# Fitting a helical minibinder to a YceI-like protein

The starting design is a 67-residue minibinder that rests two helices against its target, a lipid/polyisoprenoid-binding YceI-like domain-containing protein from a Marinimicrobia bacterium.

Target: MKKFVFIALFGTIVSQELEITSSQIVYSGNHPLHAWTGVSTEASGSITYNEDSETGSVRIEVPLSSFDSKLSSRDSNMLYYTEALDYPTVVFQSSKVTVGRASAGIEGKLTFHGVTQPLRVTASFDKKNKIVKGDFSIRLSDFEVERPSLLFVKIDDDIAINFKFEFK

Starting design: MESLKELAKRLFLEDKDEVKHMFKYGGDPEILEMKLKSLTYLYNYLVKNKVKISQEDVDEYHYAVSQ

Predicted structure:
Amino acid sequence: MKKFVFIALFGTIVSQELEITSSQIVYSGNHPLHAWTGVSTEASGSITYNEDSETGSVRIEVPLSSFDSKLSSRDSNMLYYTEALDYPTVVFQSSKVTVGRASAGIEGKLTFHGVTQPLRVTASFDKKNKIVKGDFSIRLSDFEVERPSLLFVKIDDDIAINFKFEFK
Amino acid sequence: MESLKELAKRLFLEDKDEVKHMFKYGGDPEILEMKLKSLTYLYNYLVKNKVKISQEDVDEYHYAVSQ
Repeated sequence: MKKFVFIALFGTIVSQELEITSSQIVYSGNHPLHAWTGVSTEASGSITYNEDSETGSVRIEVPLSSFDSKLSSRDSNMLYYTEALDYPTVVFQSSKVTVGRASAGIEGKLTFHGVTQPLRVTASFDKKNKIVKGDFSIRLSDFEVERPSLLFVKIDDDIAINFKFEFK
Repeated sequence: MESLKELAKRLFLEDKDEVKHMFKYGGDPEILEMKLKSLTYLYNYLVKNKVKISQEDVDEYHYAVSQ
């Protein structure tokens, strides 16, 4: 019976955990009358990379309360409409990471407002400077988030997200 | 970084003062309604989590939401 010998020959997968040393996540909201951004530097989690298999894994957690839009009443409204005091953390968990030379394809699930949705992101990766960055958008309606109105017009359903992580 | 309790208290106090200002000097009714919703949400959280709020601030909150 040769099963255990075969498994031993293929069973070693060495993954390197990349320690996040800084993070920046910017959300962008829009309304016909104005646009705004909120910035968090408090994202945490883990990133692993296996150079031999060109695969990895990502788990990121962001407190909604860590986003600062530079206007306290706007941040209060964000907490109210996202129910952030009940669902305080946005979580991304990868299911598949494919690492190329200068980019990575990341498939996973985003949990926001107690709702989980699939998310696919292409991130750029600078191995020399140890930076990962990219962008994506979400729709608030996909996460069952009430969209506030101003002058009888709801804010845009699309929220643009930009991210940058540094690691060592 | 502020804890969630510290942030909620700071935002509650700032929103309460802003609503008080809007009652005194006028403000857009739509914006006022949004602020009152946020204010109530923050207040309920602070009470549930036993965060200390001065009696003066509690009284001001109740006055604001009874308008």

The binder's first helix runs past the target's Ser65, Ser72 and Ser76. Its second reaches from the target's loop at Leu150 to a helical patch around Tyr80 and Leu85. Each step mutates the incumbent, the best design so far, and is judged against it. All structures and binding effects here come from calculation rather than experiment.

## Along both helices

The first step is Phe23→Tyr, at a first-helix position with no stable target contact. It is predicted to be neutral, and the incumbent stays. The tyrosine finds no partner either, probably because it lies too far away, and the binder's Lys35 loses its hydrogen bond to the target's Ser73 at no evident cost.

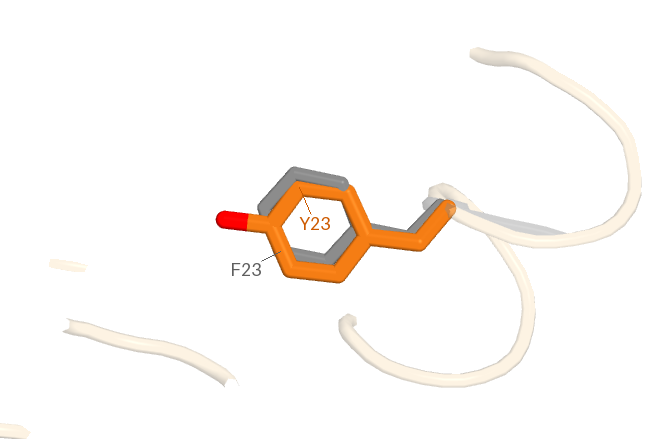
Phe23→Tyr, with the old side chain in gray and the new in orange; target residues, blue in close-ups, are too distant to appear. Each close-up shows one of several predicted models, with close polar atoms joined by dashes; the text follows the consensus of the predictions, so the two can differ.

Next comes Leu4→Val + Leu11→Ile, replacing leucines that lie against the target's Leu85 and Ser72, respectively. The calculation strongly disfavors the pair and finds no reliable bound arrangement. Both replacements branch at the beta carbon, next to the backbone, which may strain the helix, but neither can be blamed alone.

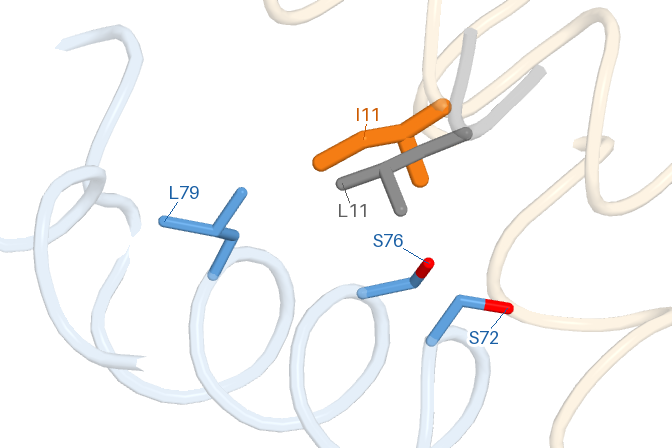
Leu11→Ile beside the target's Ser72, Ser76 and Leu79.

On the second helix, Ile31→Glu puts a charge in place of a side chain resting on the target's Leu150. The mutation is predicted to be harmless but is not kept. The Leu150 contact disappears, perhaps offset by the binder's Met34 settling against the target's Asn77 and Tyr81.

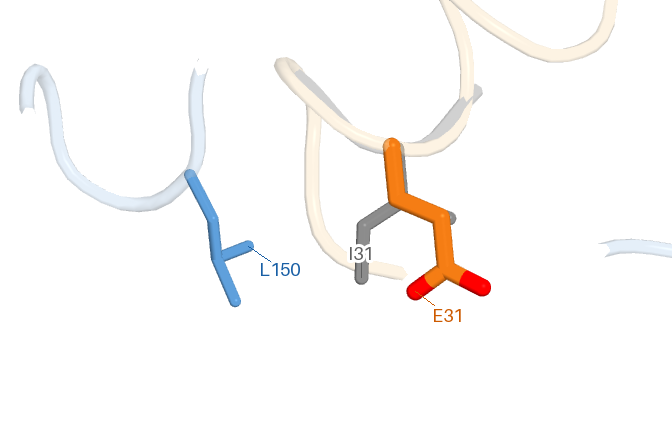
Ile31→Glu near the target's Leu150.

Leu4→Ile + Tyr45→Phe changes residues that both lean on the target's Leu85. The predicted effect is strongly negative. The binder can no longer be placed with confidence, so contacts cannot tell us whether the shifted branch or the missing hydroxyl matters more.

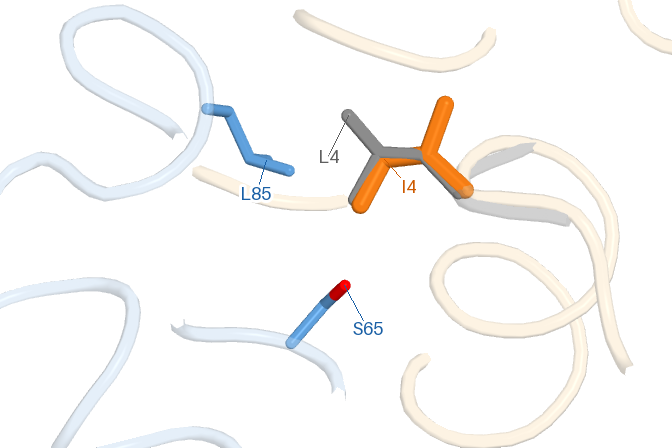
Leu4→Ile with the target's Ser65 and Leu85.

Leu42→Ile reshapes a binder residue that only grazes the target's Ser76 and Leu85. Predicted binding hardly changes, and leucine stays. The isoleucine sits against Ser76 and the binder's Tyr41 gains a hydrogen bond to the backbone of the target's Asp86, but Ile31 leaves the target's Leu150, possibly an even trade.

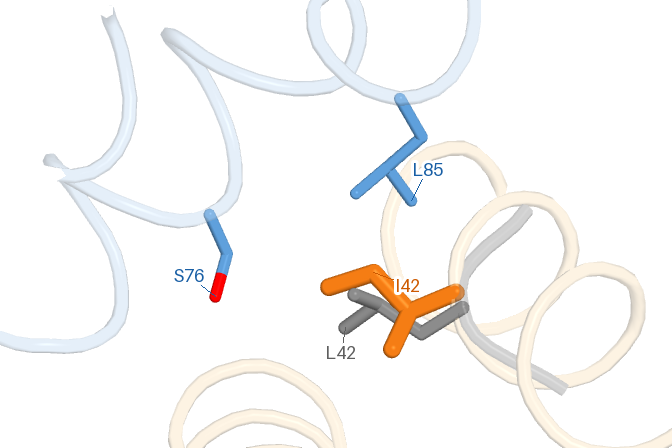
Leu42→Ile alongside the target's Ser76 and Leu85.

## The first helix and the target's serines

Leu7→Phe enlarges the side chain covering the target's Ser65. This is predicted to be neutral and is not adopted. The ring also reaches the target's Leu79, a gain perhaps cancelled as the binder's Ile31 again parts from the target's Leu150.

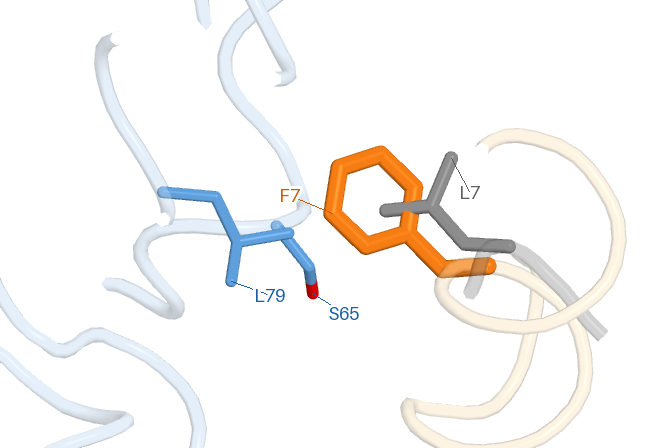
Leu7→Phe with the target's Ser65 and Leu79.

Glu14→Asn shortens and neutralizes a side chain that hydrogen-bonds to the target's Ser72. The design is predicted to bind much more tightly and becomes the incumbent. Asn14 merely brushes the target's Ser72 and Ser73, while the binder's Leu11 now meets the target's Ser76. These contacts hardly explain so large a gain; one possibility is that stripping water from glutamate costs more than its hydrogen bond repays.

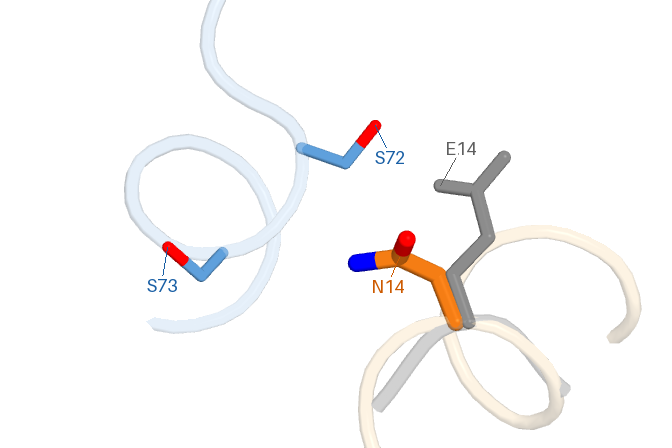
Glu14→Asn facing the target's Ser72 and Ser73.

Met1→Leu + Leu4→Val alters the binder's tip, where Met1 touches the target's Glu42 and Leu4 its Leu85. The combination is predicted to be harmful and is dropped. Leu1 only skims Glu42, and Val4 scarcely reaches the target's Ser65 and Leu85, suggesting that the replacements fall short of the surface.

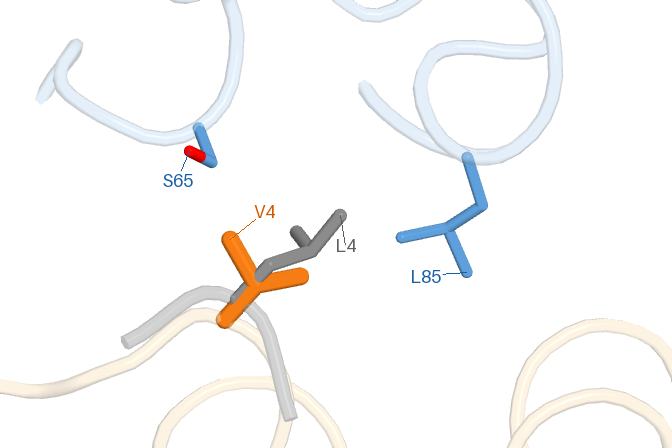
Leu4→Val near the target's Ser65 and Leu85.

## In and around the Tyr80 patch

Lys37→Met removes the charge from a side chain lying on the target's Tyr80. It is predicted to be strongly deleterious, leaving no trustworthy pose. Methionine could offer similar hydrophobic contact, so the positive charge may be what counts, perhaps through attraction to the aromatic ring or the target's nearby Glu146.

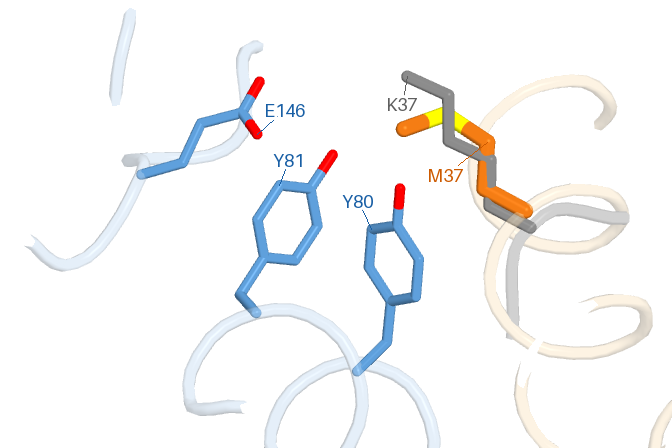
Lys37→Met with the target's Tyr80, Tyr81 and Glu146.

The next step is Leu7→Asp + Tyr41→Phe. Leu7 covers the target's Ser65, while Tyr41 nestles among its Leu79, Tyr80, Glu83 and Leu85, hydrogen-bonding to its Asp86 and the backbone of Glu83 and Leu85. This design is predicted to bind far more weakly. Phe41 retains most of the packing but none of those bonds; Asp7 hydrogen-bonds to Ser65, and Leu11 slips off the target's Ser76. The lost hydroxyl is a plausible cause, though the new charge may contribute.

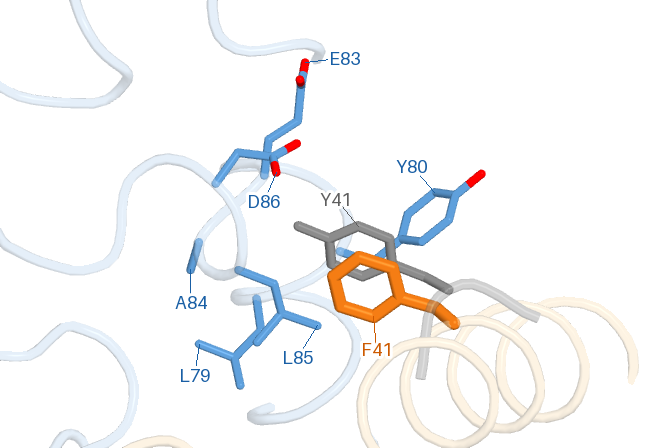
Tyr41→Phe among the target's Leu79, Tyr80, Glu83, Leu85 and Asp86.

Ser38→Gln lengthens a residue that touches the target's Ser76 and hydrogen-bonds to its Asn77. The mutation is heavily disfavored by the calculation. Glutamine keeps the bond and lies against the target's Asn77 and Tyr80, but leaves Ser76, and Tyr41 loses the target's Leu79. The longer chain may wedge the helices apart.

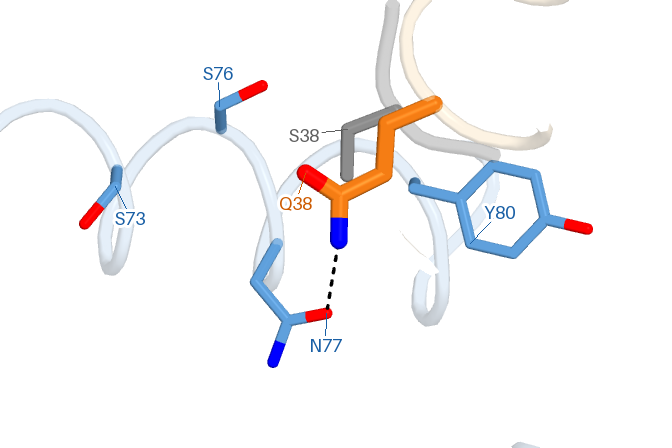
Ser38→Gln beside the target's Ser73, Ser76, Asn77 and Tyr80.

Back on the first helix, Lys5→Glu reverses a charge that has no lasting target contact. The predicted effect is negligible, so lysine remains. Glutamate is equally unengaged, presumably facing solvent.

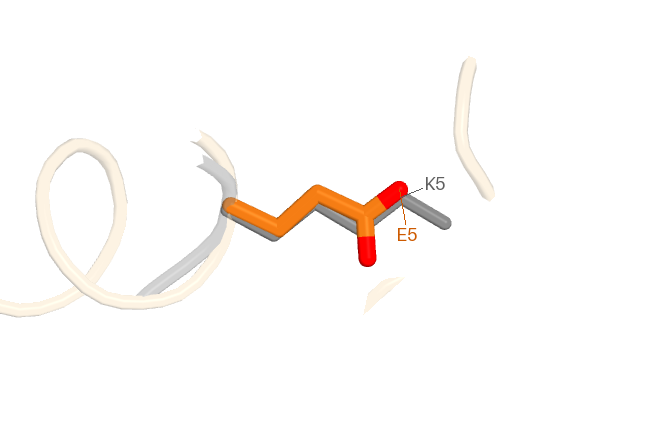
Lys5→Glu, with no target residue near enough to draw.

## The target's helix from Ser72 to Tyr80

Glu18→Arg + Ser38→Thr changes a glutamate that grazes the target's Ser73 and the serine facing its Ser76 and Asn77. The pair is predicted to be beneficial and joins Asn14 in the incumbent. Arg18 lies against Ser73, and Thr38 fits against the target's Ser76, Asn77 and Tyr80. The binder's Arg10 also hydrogen-bonds to the target's Ser72, and Met34 meets the target's Asn77 and Tyr81. Threonine may fill space without crowding, but the gain could come from either mutation.

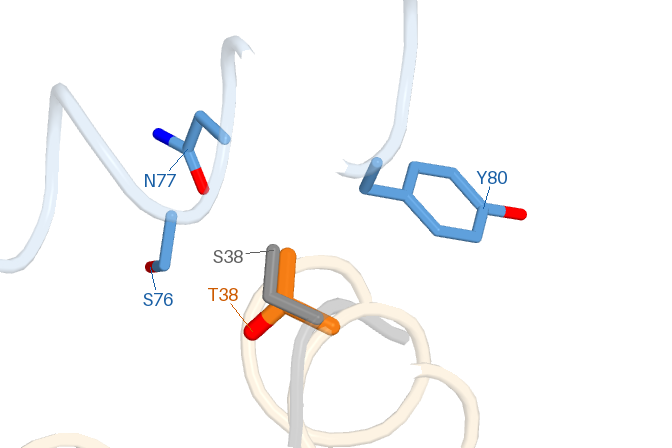
Ser38→Thr with the target's Ser76, Asn77 and Tyr80.

Leu11→Phe puts a ring where leucine now touches the target's Ser72, Ser76 and Leu79. The predicted effect is positive, and the mutation is carried forward. Phe11 keeps those partners and adds the target's Asp75, so it probably covers the helix more fully. Thr38 and Tyr41 gain hydrogen bonds to the target's Asn77 and Asp86 backbone, respectively, although some contacts lapse, including Arg10's bond.

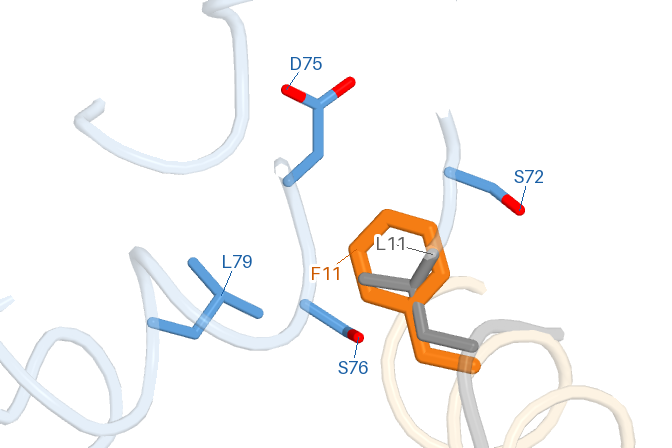
Leu11→Phe against the target's Ser72, Asp75, Ser76 and Leu79.

In Glu30→Arg + Thr38→Glu, the outgoing glutamate rests on the target's Leu150 and Leu151 and hydrogen-bonds to the backbone of its Leu151 and Phe152; the threonine contacts its Ser76, Asn77 and Tyr80. The step is predicted to be very harmful. Arg30 touches only Phe152, likely because its side chain cannot accept hydrogen bonds from backbone amides. Glu38 bonds to Ser76 and Asn77, but the binder's Lys35 loses its bonds to both, and Tyr41 leaves the target's Leu79, as with Gln38. Either mutation could be responsible.

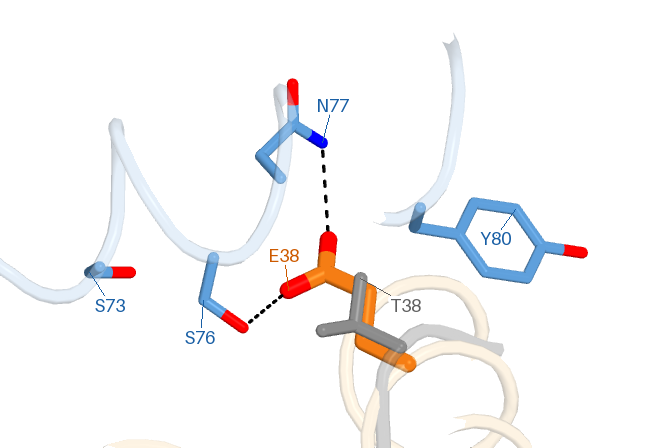
Thr38→Glu near the target's Ser73, Ser76, Asn77 and Tyr80.

Phe11→Trp enlarges the ring spanning the target's Ser72, Asp75, Ser76 and Leu79. The design is predicted to bind more weakly, so phenylalanine stays. Tryptophan touches the same residues, and the binder's Leu4 and Ala8 even pick up the target's Pro88 and Leu85, respectively. The contacts do not explain the loss, though the ring may be too bulky.

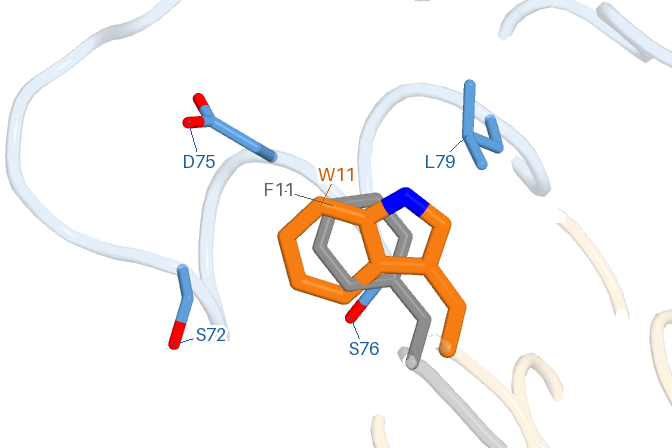
Phe11→Trp with the target's Ser72, Asp75, Ser76 and Leu79.

## The whole interface

The best design carries Leu11→Phe + Glu14→Asn + Glu18→Arg + Ser38→Thr. It has a confidently modelled interface and is predicted to bind much more tightly than the start.

Final design: MESLKELAKRFFLNDKDRVKHMFKYGGDPEILEMKLKTLTYLYNYLVKNKVKISQEDVDEYHYAVSQ

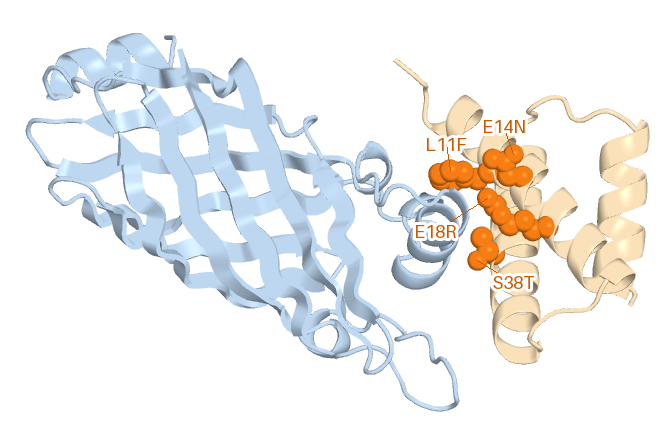
The final complex, with the target pale blue, the binder pale orange and the mutated side chains as orange spheres.

On the binder's first helix, the predictions favor phenylalanine over leucine or tryptophan at position 11, and neutral asparagine over glutamate at 14. Arginine at 18 and compact threonine at 38 are favored as a pair. Elsewhere on the second helix, they favor keeping Lys37 on the target's Tyr80, and appear to reward the hydrogen bonds of Tyr41 near the target's Asp86, Glu30 to the target's loop backbone and Lys35 to the target's helix, though no step isolates these.

The predictions argue against long side chains at binder position 38 and methionine at 37. Less certainly, since the evidence comes from paired mutations, they discourage beta-branched replacements for Leu4 and removing the hydroxyl of Tyr41. Binder positions 5, 23, 31 and 42 tolerate the substitutions tried, as position 7 does phenylalanine, with no clear predicted gain.